Binding a basic, aromatic site on an aldolase

A surface that mixes positive charges with aromatic rings poses a double problem. Its lysines and arginines are flexible and well hydrated, so a partner must repay them for any water it displaces, while its rings offer nonpolar faces of fixed shape. Such a site lies on 2,4-dihydroxyhept-2-ene-1,7-dioic acid aldolase from Alphaproteobacteria, and the partner here is a 65-residue minibinder.

Target sequence, possibly a single domain of the protein: MMEATGHFATEHGQKYLAQLCKHFSHKIEVEYSERHGECRFEIGTAVLDAEPGALAIKVAAEDAERLHQVKAVVEDHLVRFAFREPGRSVNWSA

Starting binder: QFFENFDDLSEEQQEKLFETYAAIYFDEFVKYLESQGLPPEYSDRNFFEFLKKDVPEYKKILSEI

This is the structural model for those sequences.
């Protein structure tokens, strides 16, 4: 099991969390509340936590290729929902 | 009878429209942008025009903002 943690600096973390989780819930198993979300993709998992000043993202997958794919799916959707904050990206620390 | 122009929306209404409905129509909006020959670039104007063109219930949606 490989894991990574990322942070997306924003004051709108609760909003983006809700948008991400609501969108993914049409396709996969999702559980979420105002500040916490869990998305179970076929390729791996993403856990979202809305923090003051950031959206925290924890991803896990069985291998590096799947881990990269989970990172990409989450970040691609996030930056599109966050189009009013252009030029931002997730700061992945692992 | 023409009252559904993007420029008639306040900035707050533009934001509410995307915030409320983008999660529901995300994939359809991507397809709309591709069909228009645009890069899949998100904007409040493009989302409004998408709803007006491709979403049958757009009048109901616009009446709620």
């Amino acid at each position: 099991m490989m894991e990574a943690t990322g942070h997306f600096a924003t004051e709108h973390g609760q909003k983006y969390l809700a948008q991400l989780c609501k969108h993914f819930s049409h396709k996969i198993e999702v559980e979420y509340s105002e500040r916490h979300g869990e998305c179970r993709f076929e390729i791996g998992t993403a856990v979202l936590d809305a923090e003051p000043g950031a959206l925290a993202i924890k991803v896990a997958a069985e291998d590096a290729e799947r881990l990269h794919q989970v990172k990409a799916v989450v970040e691609d959707h996030l930056v599109r929902f966050a189009f009013r904050e252009p030029g931002r990206s997730v700061n992945w620390s692992a | 009878q023409f009252f559904e122009n993007f420029d008639d929306l306040s900035e707050e209404q533009q934001e509410k429209l995307f915030e409320t409905y983008a999660a529901i129509y995300f994939d359809e909006f991507v397809k709309y942008l591709e069909s228009q020959g645009l890069p899949p670039e998100y904007s409040d104007r493009n989302f409004f025009e998408f709803l007006k063109k491709d979403v049958p219930e757009y009048k109901k949606i616009l009446s709620e903002i």

All structures here are models, and every statement about binding is a prediction computed from them rather than a measurement.

The target presents K15, Q19, K22, H23, H26, K27, H77, R80 and F81 on helices, and F83 and R84 on a loop. From the starting binder's first helix, F18, A22, A23 and F26 gather around target F81, E15 lies against target R84, and E19 and D27 form salt bridges with target K15 and K27, respectively. The binder's loop residue Y42 rests on target R80 and F83, and D44, in its second helix, pairs with target R84.

Trial 1. A23D+F26E+D44R is predicted to bind far more weakly than the start. No reliable complex emerges, so only the old contacts offer clues. Binder A23 and F26 both lie against target H23 and F81, where carboxylates would probably be costly to bury, and D44R puts a positive charge where an acid paired with target R84. Any of these could be responsible.

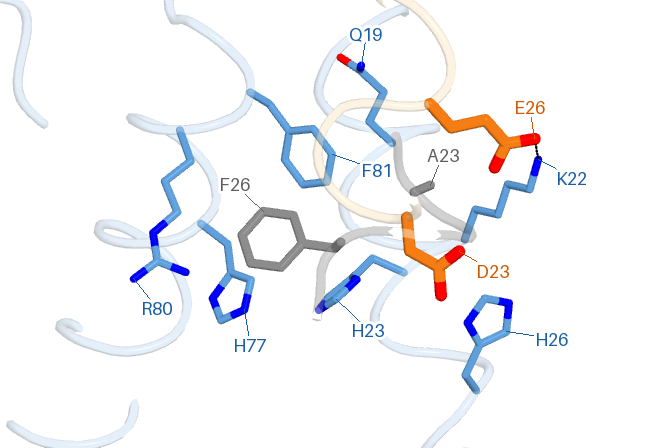
Binder substitutions A23D and F26E near target H23, H77 and F81, with old side chains gray, new ones orange and target residues blue. Throughout, dashed lines are the polar contacts of just the one model drawn; some don't hold up in repeat predictions, and the text doesn't count them.

Trial 2. F18Y+A23S+E57D also ranks far worse than the start, and its binding geometry is uncertain. It adds hydroxyls to binder F18, which covers target F81 and F83, and to A23, which sits among target Q19, K22, H23 and F81. Binder E57, in a loop, has no lasting contact with the target. The individual effects cannot be separated.

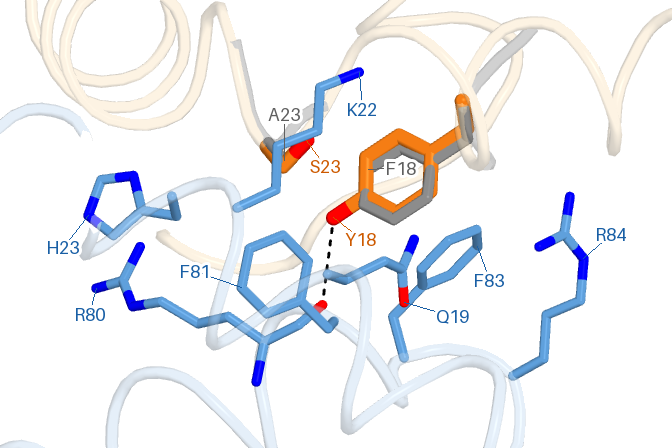
A23S and F18Y beside target Q19, H23, F81 and F83.

Trial 3. E19Q alone makes predicted affinity much lower. Binder E19 forms a salt bridge with target K15, whereas the glutamine variant cannot be placed with confidence. Since glutamine keeps nearly the same shape without the charge, the negative charge appears to be what matters.

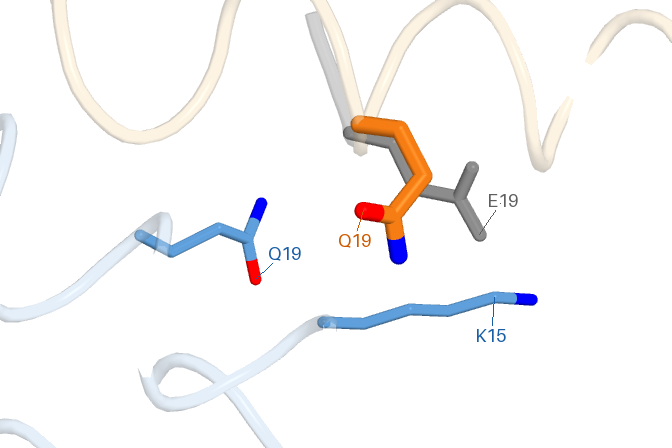
E19Q with target K15 and Q19.

Trial 4. E19D+A23S+I24V is predicted to bind far more tightly than the start. The shorter acid, binder D19, keeps the bridge to target K15 and also pairs with target R84, while binder E15 gains a backbone hydrogen bond to that arginine. Binder S23 retains the backbone hydrogen bond to target H23 but leaves F81, and binder V24 only grazes target K22 and H26. Fuller engagement of R84 is a plausible source of the gain, although no substitution is tested alone. All three are carried forward.

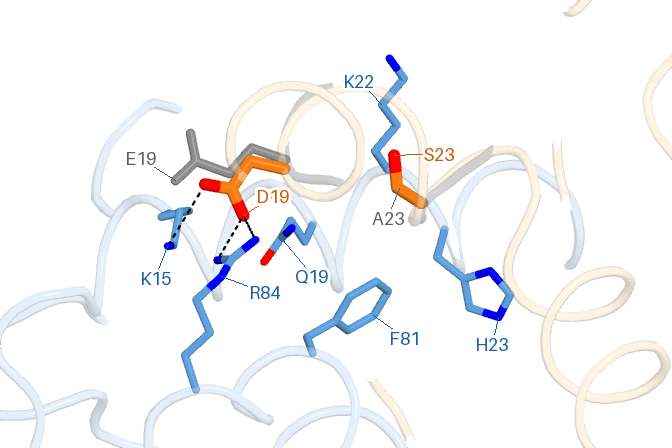
A23S and E19D among target K15, Q19, H23 and R84.

Trial 5. D27E+S43F+D44Y is predicted to be very harmful to the best design so far, and yields no dependable pose. It lengthens the acid paired with target K27, enlarges a loop serine that skims target F83, and removes the acid paired with target R84. Lost charge pairing and crowding are both possible causes.

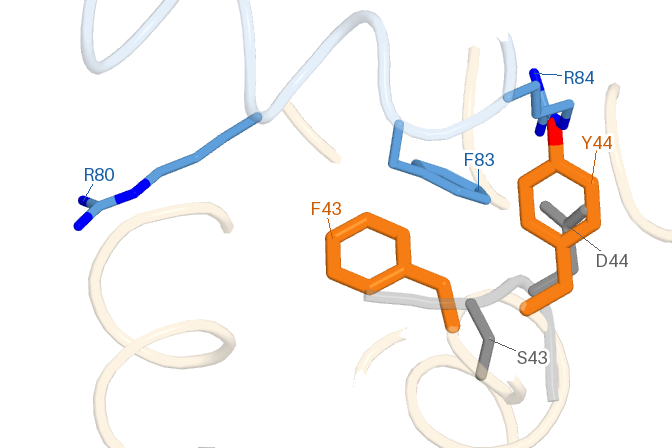
D44Y and S43F, laid onto the earlier design's pose, near target R80, F83 and R84.

Trial 6. D8E+F18Y+Y42F ranks worse. Binder Y18 still covers target F81 and F83, and adds contact with R84 and a hydrogen bond to the backbone of R80. Binder F42 packs as the tyrosine did, and position 8 stays out of the interface. Elsewhere, binder S23 reaches target F81, while binder E15 loses its backbone hydrogen bond to target R84. These mixed changes identify no clear cause, but show that a new hydrogen bond does not guarantee a better design.

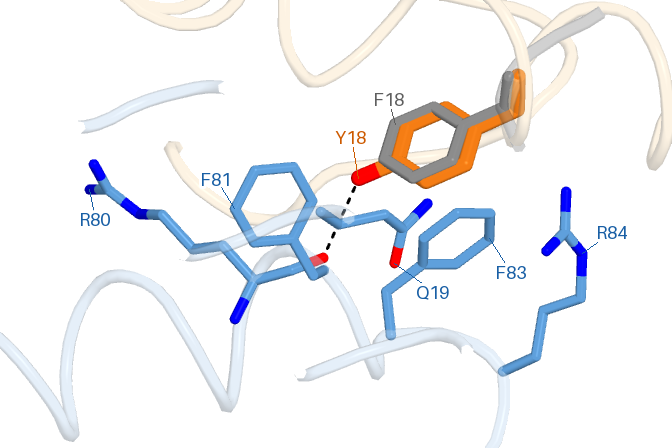
F18Y with target R80, F81, F83 and R84.

Trial 7. F18S+T20D+S23E is predicted to weaken binding greatly. Serine at binder position 18 gives up the ring's packing against target F81 and F83, and binder A22 also parts from F81. Binder D20 loses the threonine's faint contact with target K22, while E23 gains contact with target F81 and a hydrogen bond to the backbone of target H23. The missing aromatic surface is a likely contributor, as is a long acid in a confined position.

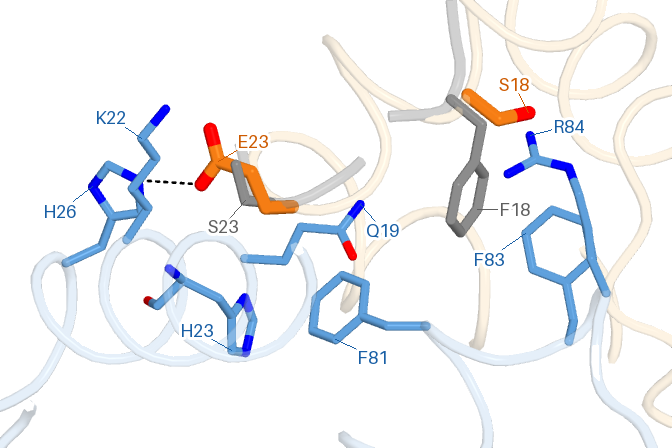
S23E and F18S near target K22, H23, F81 and F83.

Trial 8. With E15Y+S23W+D27L, predicted affinity is far lower. The variant has no trustworthy placement. Tryptophan may be too large for the space that binder S23 occupies against target Q19, K22 and H23, and leucine cannot form the salt bridge to target K27. The share of E15Y, beside target R84, is unknown.

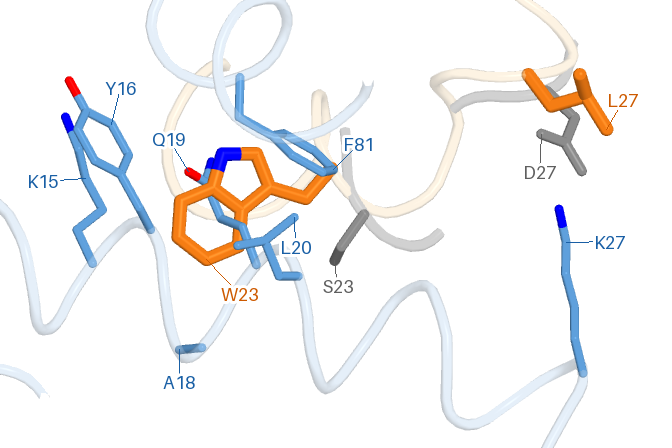
S23W and D27L, laid onto the earlier design's pose, with target Q19, L20, K27 and F81.

Trial 9. V24D is predicted to strengthen binding. Where valine on the binder's first helix merely brushed target K22 and H26, aspartate makes a salt bridge with the lysine and a hydrogen bond to the histidine. These apparently outweigh the loss of binder A22's contact with target F81 and of binder S23's backbone hydrogen bond to target H23. D24 joins the best design so far.

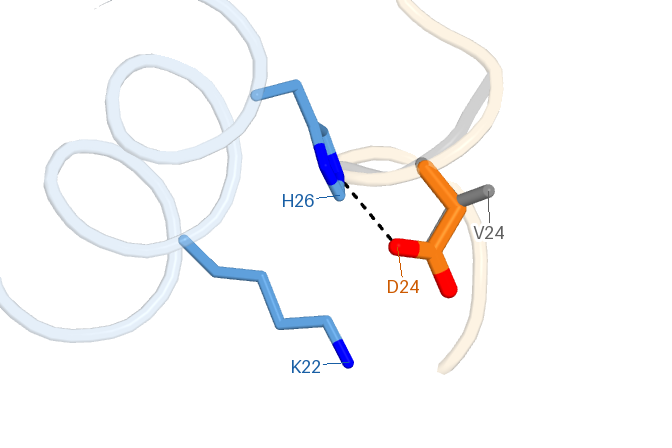
V24D with target K22 and H26.

Trial 10. F18L+Y42R+D44H ranks far worse, with no credible model of the complex. It removes the ring lying on target F81 and F83, puts an arginine where tyrosine hydrogen-bonded to target R80, and takes away an acidic partner of target R84. A more positive binder surface probably suits this arginine-rich patch poorly.

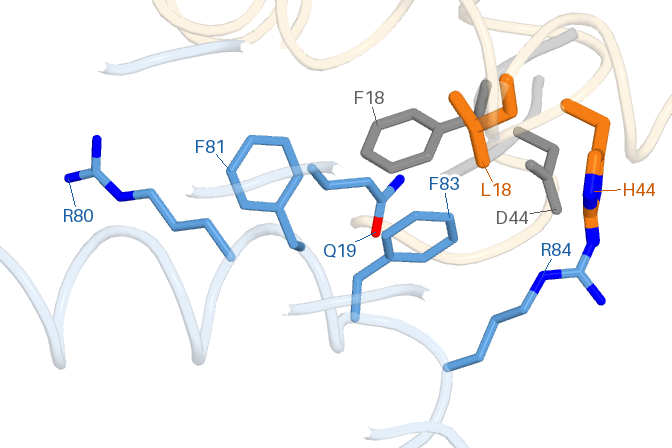
F18L and D44H near target F81, F83 and R84.

Trial 11. S43I is predicted to bind much more weakly. The isoleucine packs against target F83, which serine hardly reached, and binder V30 settles on target R80. However, binder Y42 loses its contacts with both R80 and F83. A bulky, branched residue may disturb the binder's loop, though the contacts alone do not explain so large a drop.

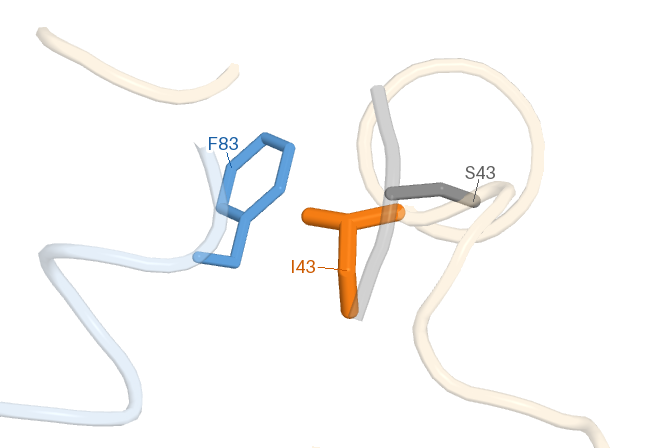
S43I beside target F83.

Trial 12. E49D is predicted to be harmless, ranking about level with the best design so far. Neither acid at this position in the binder's second helix makes a persistent contact with the target. The substitution is not kept.

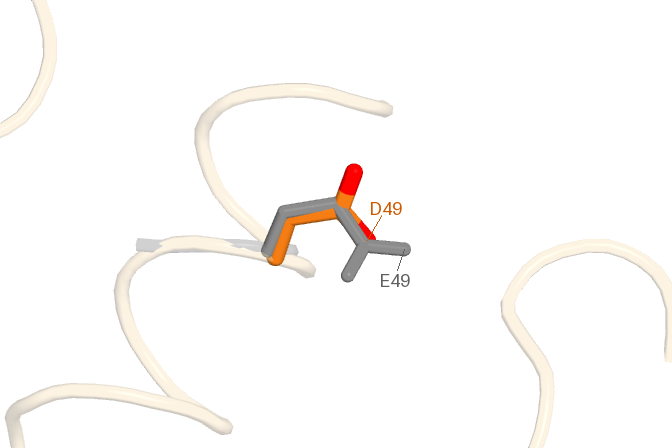
E49D, with no target residue near enough to be drawn.

Trial 13. D24L+V30E+D44W lowers predicted affinity sharply. Binder L24 touches target H26 but loses the aspartate's polar bonds, and binder W44 lies on target F83 and R84 without a salt bridge. Binder E15 and D19 also let go of R84. Binder E30 gains a bridge to target R80, and binder S23 gains hydrogen bonds to target Q19 and H23, but these seem unable to replace the charge pairing at K22 and R84.

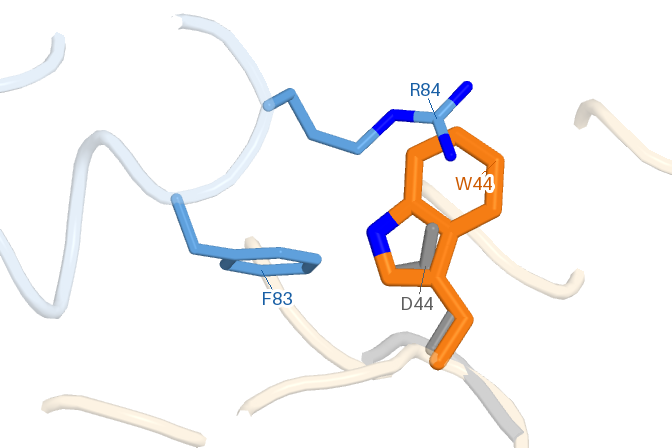
D44W with target F83 and R84.

Trial 14. E15K+S23A+Y42F is predicted to be helpful. The binder's restored A23 regains contact with target F81. Binder K15 still lies along target R84, though without the backbone hydrogen bond, and binder F42 keeps its packing on target R80 and F83 while giving up the hydrogen bond to R80. A better nonpolar fit at position 23 may explain the gain, but the credit belongs to the set, which is carried forward whole.

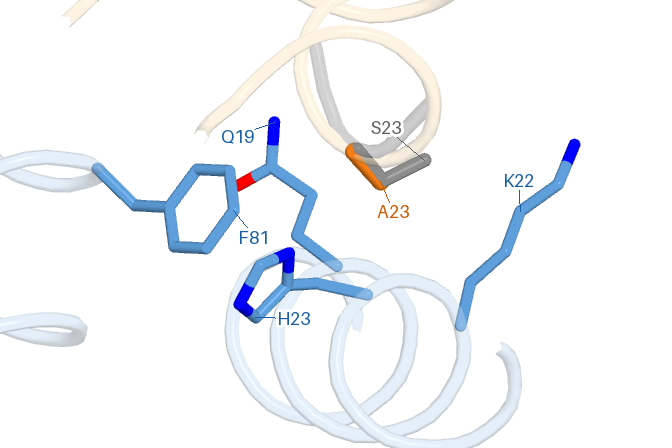
S23A among target Q19, K22, H23 and F81.

Trial 15. A23L ranks far worse than the best design so far. Leucine still touches target Q19, K22 and F81 but loses H23, and the neighboring binder D24 loses its bridge to target K22. Binder V30 gains contact with target R80. The larger side chain probably keeps the first helix from seating closely, so nonpolar character alone seems insufficient here.

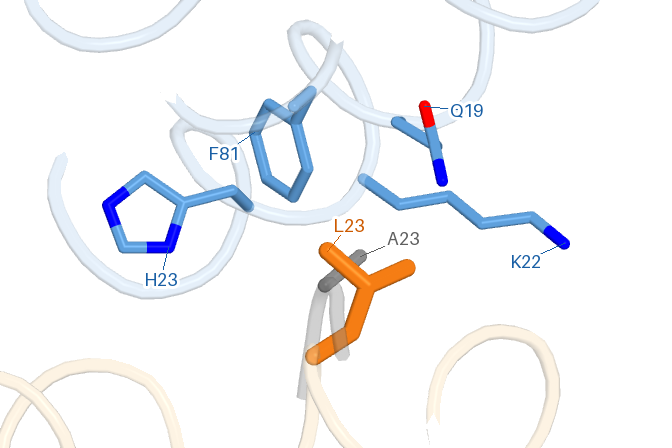
A23L among target Q19, K22, H23 and F81.

Trial 16. F42N leaves predicted affinity about unchanged. Asparagine abandons the ring's contacts with target R80 and F83, but binder V30 and S43 take up those residues, respectively, and binder K15 gains a backbone hydrogen bond to target R84. This compensation may be why the ring is dispensable. F42 stays in the design.

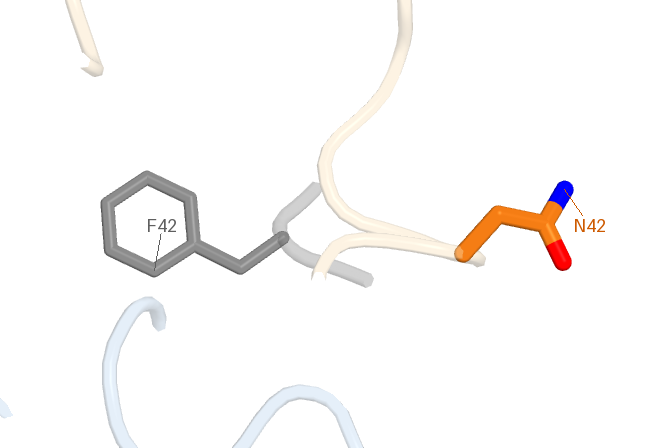
F42N, with the old binder laid onto the new pose and no target residue near enough to be drawn.

The best design overall is that of trial 14: QFFENFDDLSEEQQKKLFDTYAADYFDEFVKYLESQGLPPEFSDRNFFEFLKKDVPEYKKILSEI

It differs from the start by E15K+E19D+I24D+Y42F, ranks far better, and has a confidently modeled interface.

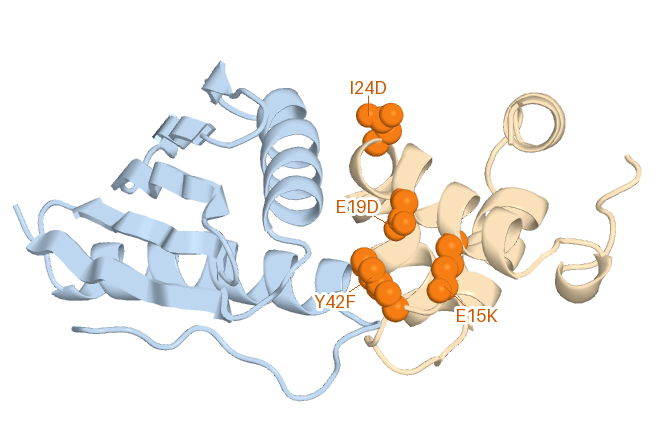
The final complex, with the target pale blue, the binder pale orange and side chains that differ from the start as orange spheres.

For this target, the predictions favor a nonpolar center surrounded by acids. Binder F18 and F26 supply rings around target F81, although every replacement of them comes with other substitutions, so their individual importance is inferred. Binder position 23 calls for a small side chain, with alanine in the best design and serine tolerated. Around this center, the favored binder aspartates are D19 for target K15 and R84, D24 for target K22 and H26, D27 for target K27, and D44 for target R84. Single substitutions support the acids at 19 and 24, while the case for 27 and 44 rests on combinations.

Binder positions 15, 42 and 49 allow some latitude. The predictions argue against bulk or charge at 23, a large side chain at 43, replacing the central phenylalanines, and trading the salt-bridging acids for neutral or positive residues.